Q: The target is the outer membrane chaperone Skp (OmpH) from Flavobacteriaceae.

Target sequence: MKNIILVLVILITGTSLQAQTKVGTIDADFILQQMPEMVKVEEGMKTYNTELQENLQSTVKQYEELIAAYQTNADTFNEEEKQSKEDEIITLENEIKNFRQKASVLMQMRNNELTQPLYLKIDEAMKAIITEQAYTQILNTSANGLAYADEKYDITDAVIKKLGITVKE

Starting minibinder: MKYYSSYYGEFLAFLVQLVFDLVKMRLRYNGEGDISDEEFVEKAYEKAQDYGYDVSYEEVKELYEEYVQ

The two are predicted to dock like this:
Amino acid sequence: MKNIILVLVILITGTSLQAQTKVGTIDADFILQQMPEMVKVEEGMKTYNTELQENLQSTVKQYEELIAAYQTNADTFNEEEKQSKEDEIITLENEIKNFRQKASVLMQMRNNELTQPLYLKIDEAMKAIITEQAYTQILNTSANGLAYADEKYDITDAVIKKLGITVKE
Amino acid sequence: MKYYSSYYGEFLAFLVQLVFDLVKMRLRYNGEGDISDEEFVEKAYEKAQDYGYDVSYEEVKELYEEYVQ
Repeated sequence: MKNIILVLVILITGTSLQAQTKVGTIDADFILQQMPEMVKVEEGMKTYNTELQENLQSTVKQYEELIAAYQTNADTFNEEEKQSKEDEIITLENEIKNFRQKASVLMQMRNNELTQPLYLKIDEAMKAIITEQAYTQILNTSANGLAYADEKYDITDAVIKKLGITVKE
Repeated sequence: MKYYSSYYGEFLAFLVQLVFDLVKMRLRYNGEGDISDEEFVEKAYEKAQDYGYDVSYEEVKELYEEYVQ
């Protein structure tokens, strides 16, 4: 009876000594915001926003010129000419109406283009920490879906240190 | 879009001010005379809503007060 109990305890403890999954978390967006390269990203986004606004202002200027031309010549237009001018005005109004959605997509694409190299640097630093500390999985807390994560396994600060950056207060 | 929120807000304010220009130009095109500030803000708000801009009436009114002098 003692020998059976001892063998059962050894089997239970032996199985608990197997290699284990080690899951950590990272806040990649927080790290990104701390990177000094973000100054260039912000400058690039400001420049692109200005370019988009200038493009829209050019369209509004064309619209203003059409309205002024119509008012100058309204008494001389036949019905076909009036309809042609109205169609031109509606076309520009629709271009202005649709510009917000187009600009939103373009700004998102530009931001992704400018930040992608920085995320690659974060990924490289994260891979070094994974190897050094034997993590099997890292979950990005910047993404939705995490209800709980133990701060003990939060590698955000270790990755910041690996990147050689200083966190602002 | 949490990183883009400051650019979005600035761009949206710019779009609303262009709506004021569009309302003025369309009134002139239609041969309509000057209208009250309140009626103007109502027309601009309706156009902003038609355009899908995420702005309140009060935000349009505040931007209009900046737009006029």

A: All structures and binding changes here are computed, not measured.

Q: If the binder swap Leu18Met were the only difference from the starting design, our reference, would predicted binding remain the same?

A: No, it would decrease. Leu18, in the binder's first helix, rests against the target's Leu56 and Val60, whereas the mutant has no reliable docked structure. Methionine is also hydrophobic, but its longer, more flexible chain may fit that patch less well.

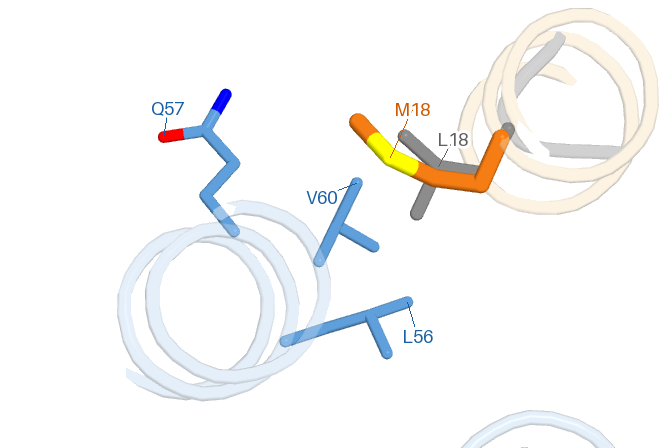
Leu18Met beside the target's Leu56, Gln57 and Val60, with the old side chain gray, the new one orange and target residues blue. Throughout, dashed lines are the polar contacts of just the one model drawn; the text follows the consensus of the predictions, so the two can differ.

Q: Describe the predicted binding consequence of Tyr7Phe/Phe14Leu/Met25Leu/Tyr51Leu.

A: Decline. In the reference, Tyr7 touches the target's Met45, Phe14 its Gln53, Leu56 and Gln57, Met25 its Tyr63 and Glu64, and Tyr51 its Lys97. Trading aromatic rings for leucines could cost packing surface, but the mutant's placement is uncertain and no swap can be singled out.

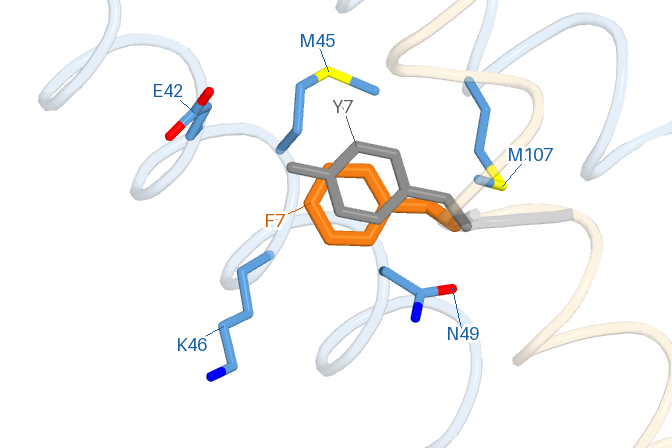
Tyr7Phe near the target's Met45, Lys46 and Met107.

Q: What's the likely effect of Met1Ile/Lys2Leu/Tyr3Phe/Leu22Phe?

A: Likely a loss in binding, with no trustworthy model of the complex. The binder's first three residues have no steady contacts in the reference, while Leu22 nestles against the target's Tyr63 and Ile96. Phenylalanine might crowd that spot, though the other swaps could contribute.

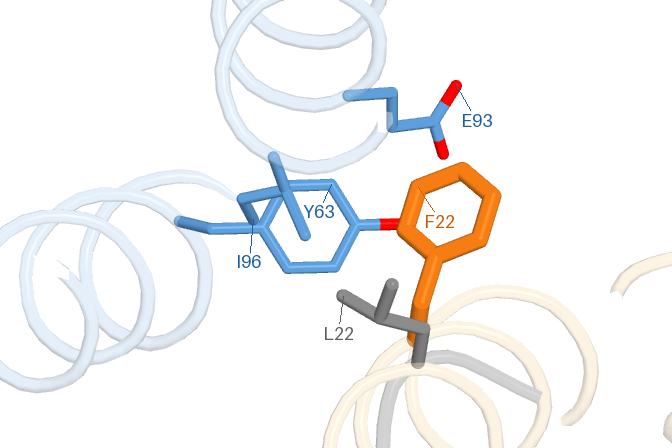
Leu22Phe, overlaid on the earlier pose, with the target's Tyr63, Glu93 and Ile96.

Q: With Tyr4Asn alone, would predicted binding stay the same?

A: Yes, roughly. Tyr4, in the binder's opening loop, lies against the target's Gln108 and Asn111, and asparagine makes no lasting contact. That packing on a polar surface seems to add little.

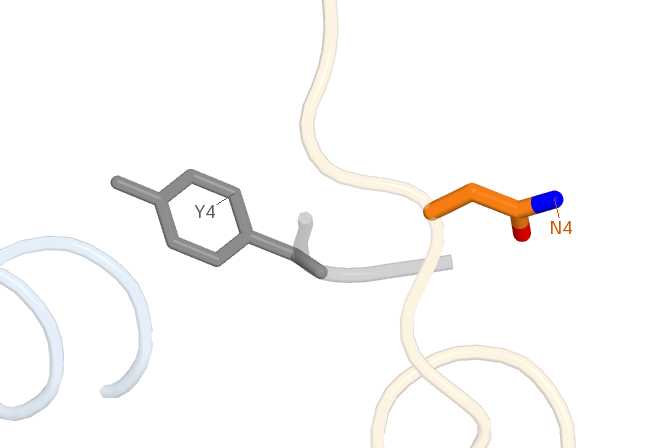
Tyr4Asn, with the old binder overlaid on the new pose and no target residue close enough to draw.

Q: What change in binding is predicted for Tyr53Met?

A: None. The binder's Tyr53, in a loop after the second helix, leans on the target's Arg100, and methionine does too. Either can presumably cover arginine's hydrocarbon stem. The starting design remains the reference.

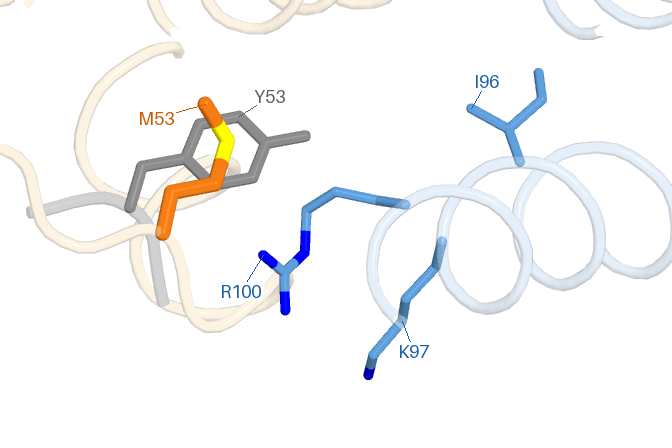
Tyr53Met with the target's Ile96, Lys97 and Arg100.

Q: What is Met25Ile likely to do?

A: Likely a gain in binding. Isoleucine keeps this first-helix position against the target's Tyr63 and Glu64 and adds Ile67. The binder's Leu22 also picks up the target's Val60, although Tyr7 loses the target's Met45 and Phe11 its Met107. A compact, branched side chain appears to suit this largely hydrophobic stretch. This mutant becomes the reference.

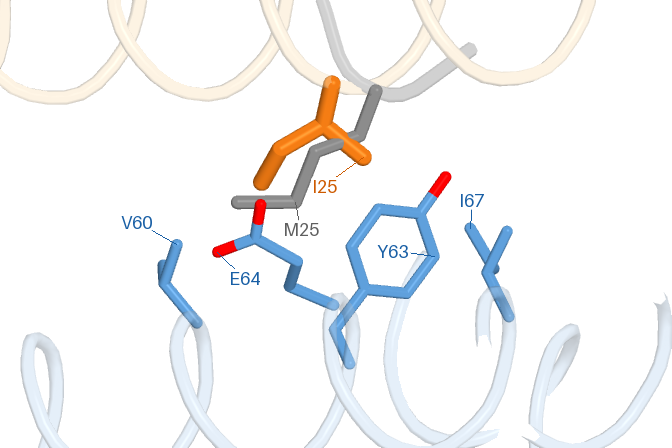
Met25Ile among the target's Val60, Tyr63, Glu64 and Ile67.

Q: If Tyr7Pro were the only difference from that reference, would predicted binding hold steady?

A: No, it would fall. The binder's Tyr7 now lies against the target's Lys46. Proline gives that up for a backbone hydrogen bond to the target's Asn49, while neighbouring Tyr8 reaches its Met107. These apparently fail to make up for the lost aromatic ring, and proline may also disturb the helix.

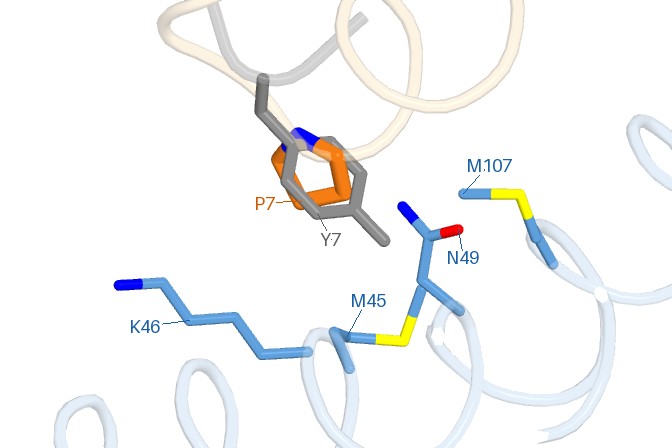
Tyr7Pro near the target's Met45, Lys46, Asn49 and Met107.

Q: Give a verdict on the predicted binding consequence of Tyr29Ala.

A: Improvement. Near the end of the binder's first helix, Tyr29 contacts the target's Ile67, whereas alanine touches its Gln71. The contacts alone don't explain the gain; perhaps shedding bulk lets the helix settle more comfortably, and alanine favors helices. Ala29 joins Ile25 in the reference.

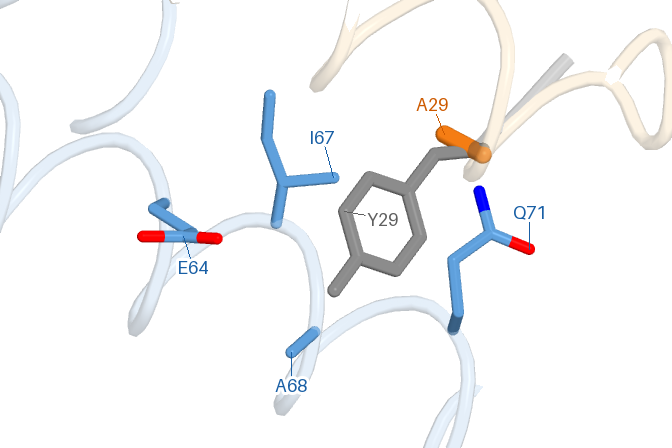
Tyr29Ala with the target's Glu64, Ile67, Ala68 and Gln71.

Q: What's the likely effect of Met1Asn/Tyr3Ser/Tyr8Ala/Asn30Leu?

A: Likely no real change. Serine gives up the packing that Tyr3 now has on the target's Glu42 and Met45, and alanine loses Tyr8's faint touch on its Arg100. The binder's new Asn1 only grazes the target's Gln33, and position 30 has no steady partner either way. These positions look peripheral, unless their effects cancel.

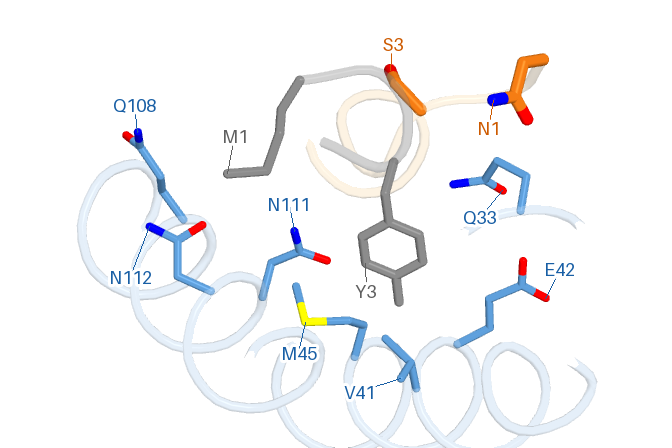
Tyr3Ser and Met1Asn near the target's Gln33, Glu42 and Met45.

Q: Would Tyr4Glu/Leu18Asp/Ile25Met/Tyr51Met leave predicted binding where it is?

A: No, it would drop sharply, and the mutant cannot be placed with confidence. The binder's Tyr4 has no steady contact to lose, but aspartate puts a charge where Leu18 meets the target's hydrophobic Leu56 and Val60. The mutant also undoes the favorable Ile25 and removes Tyr51's ring from the target's Ile96 and Lys97. Any of these could matter.

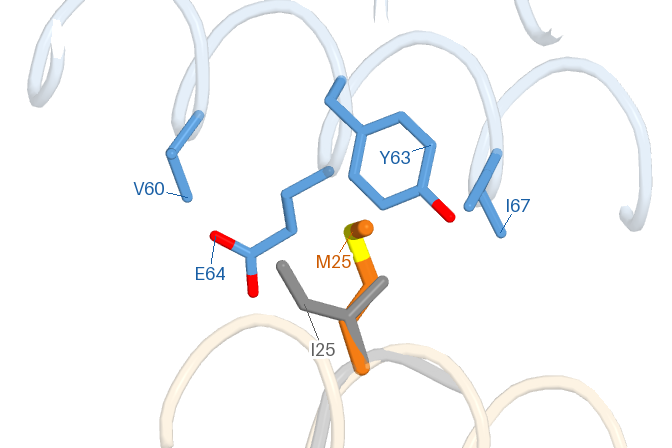
Ile25Met, overlaid on the earlier pose, with the target's Tyr63, Glu64 and Ile67.

Q: Sum up the predicted binding consequence of Tyr3Phe/Leu18Val/Ile25Met/Gly33Asp.

A: Decline, and a steep one. The binder's Met25 keeps only the target's Glu64, losing Tyr63 and Ile67, and Val18 keeps only Leu56. The binder also loses Leu22's contact with Val60, Arg26's hydrogen bond to Tyr63 and Arg28's salt bridge to Glu64. Its Phe3 and Asp33 have no steady partners, though Phe11 gains the target's Leu52 and Met107. The losses cluster around position 25, making that reversion a suspect, but it is not isolated here.

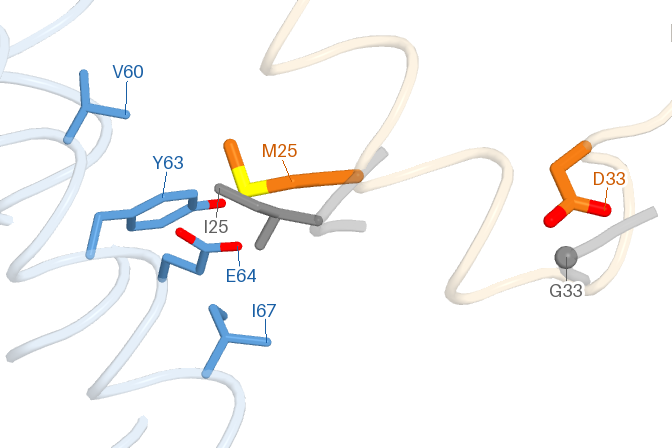
Ile25Met and Gly33Asp, shown with the target's Val60, Tyr63, Glu64 and Ile67.

Q: What would Gly33Glu likely do?

A: Likely nothing much to binding. Neither residue holds on to the target from this loop between the binder's helices, so the added charge probably just faces solvent. The reference is unchanged.

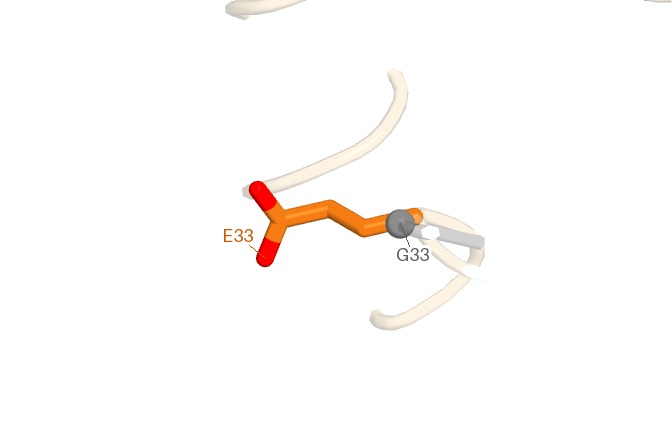
Gly33Glu, with no target residue near enough to draw.

Q: If Tyr51Asn were the only difference, would predicted binding remain the same?

A: No, it would decrease greatly. Tyr51, on the binder's second helix, spans the target's Ile96 and Lys97; asparagine reaches only Lys97. The binder's Asp50 also loses its salt bridge to that lysine. New contacts, from Phe11 to the target's Met107 and a backbone hydrogen bond between Ala29 and its Gln71, do not compensate. A small polar side chain probably cannot replace the ring's broad hydrophobic cover.

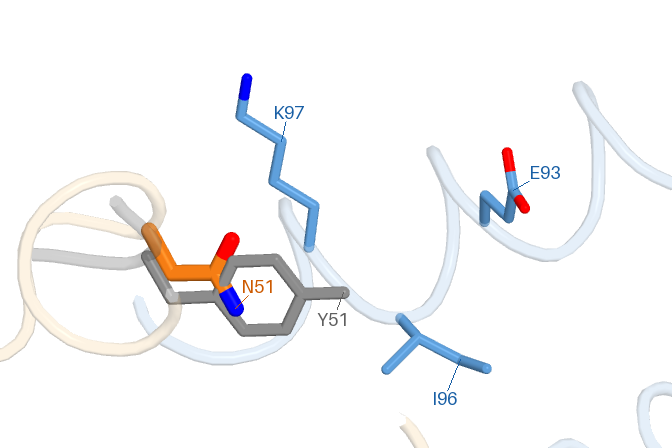
Tyr51Asn beside the target's Glu93, Ile96 and Lys97.

Q: Describe the predicted binding consequence of Tyr3Leu/Tyr4Arg/Leu15Phe/Leu18Tyr.

A: Decline, by a wide margin, with no dependable docked arrangement. In the reference, Leu15 sits against the target's Arg100 and Leu18 against its Leu56 and Val60, so larger rings may overfill the interface. The binder's positions 3 and 4 tolerate other swaps, making them weaker suspects without clearing them.

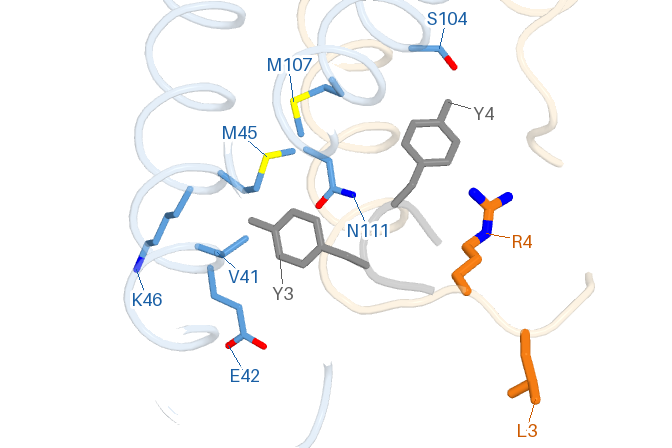
Tyr3Leu and Tyr4Arg, overlaid on the earlier pose, near the target's Glu42, Met45 and Asn111.

Q: What's the likely effect of Tyr3Asp/Tyr7Pro/Phe11Tyr/Tyr51Arg?

A: Likely a large loss in binding, and the mutant's position on the target is unresolved. Tyr7Pro is unfavorable on its own in an earlier reference. Tyr11 adds a hydroxyl where Phe11 meets the target's Gln53, Phe99 and Ala103, and Arg51 brings positive charge toward its Lys97. Asp3 replaces a ring lying by the target's acidic Glu42. All are plausible liabilities, but their shares are unknown.

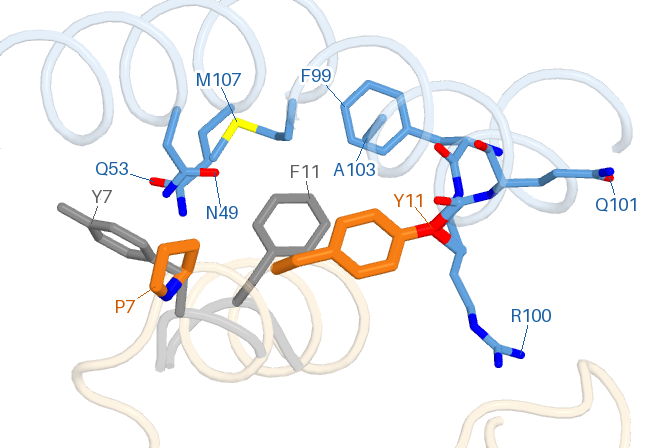
Phe11Tyr and Tyr7Pro with the target's Asn49, Gln53, Phe99 and Ala103.

Q: With Tyr8Asp/Leu18Val/Phe40Thr/Asp50Glu, would predicted binding stay the same?

A: No, it would increase, although the contacts don't show why. The binder's Val18 keeps the target's Leu56 but loses Val60, as does Leu22. Its Glu50 merely brushes the target's Lys97, where Asp50 forms a salt bridge. Asp8 drops a marginal contact with the target's Arg100, and binder position 40 has no steady partner before or after. No swap earns individual credit, and Leu18Val also appears in a much poorer mutant. All four are carried forward.

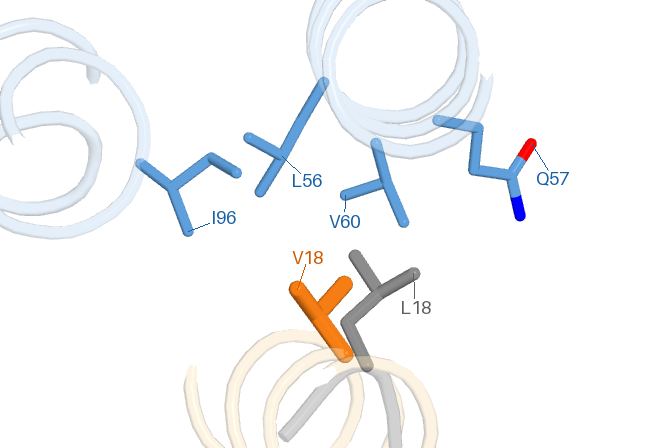
Leu18Val with the target's Leu56, Gln57, Val60 and Ile96.

Q: Which design is best overall?

A: That last mutant, which differs from the start by Tyr8Asp/Leu18Val/Met25Ile/Tyr29Ala/Phe40Thr/Asp50Glu. It is predicted to bind far better, with a confidently modelled interface.

Final sequence: MKYYSSYDGEFLAFLVQVVFDLVKIRLRANGEGDISDEETVEKAYEKAQEYGYDVSYEEVKELYEEYVQ

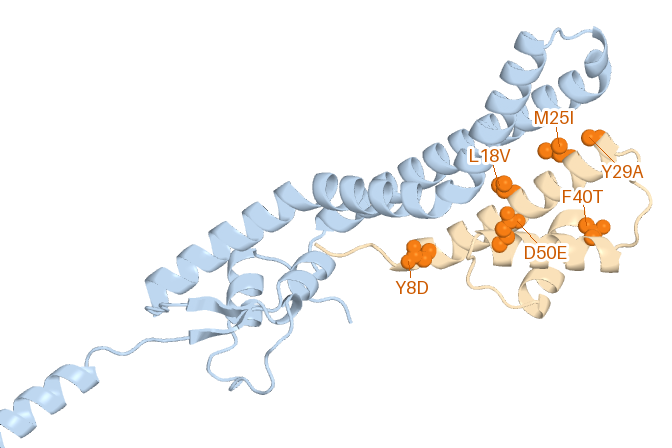
The final complex, with the target pale blue, the binder pale orange and side chains that differ from the start as orange spheres.

Q: What does this target want from a binder?

A: The predictions favor a long helix laying hydrophobic side chains along the target's helices. The binder's Tyr7 covers the target's Met45, Lys46 and Met107, Phe11 meets its Phe99 and Ala103, and Phe14 its Gln53, Leu56 and Gln57. Aliphatic residues follow: leucines at 12 and 15 on the target's Arg100, valine or leucine at 18 on its Leu56, leucine at 22 on its Tyr63 and Ile96, and isoleucine at 25 reaching its Ile67. Alanine is preferred to tyrosine at binder position 29.

The binder's Arg26 and Arg28 pair with the target's Glu93 and Glu64, though neither is tested by a swap. From the second helix, the predictions favor keeping Tyr51 over the target's Ile96 and Lys97, while the salt bridge from position 50 seems dispensable. Binder positions 4, 33 and 53 accept the single swaps tried.

The models disfavor proline at binder position 7, methionine at 18 or 25, and asparagine at 51. Charge at 18 and aromatic rings at 15, 18 or 22 also look risky, though that evidence comes only from combined swaps.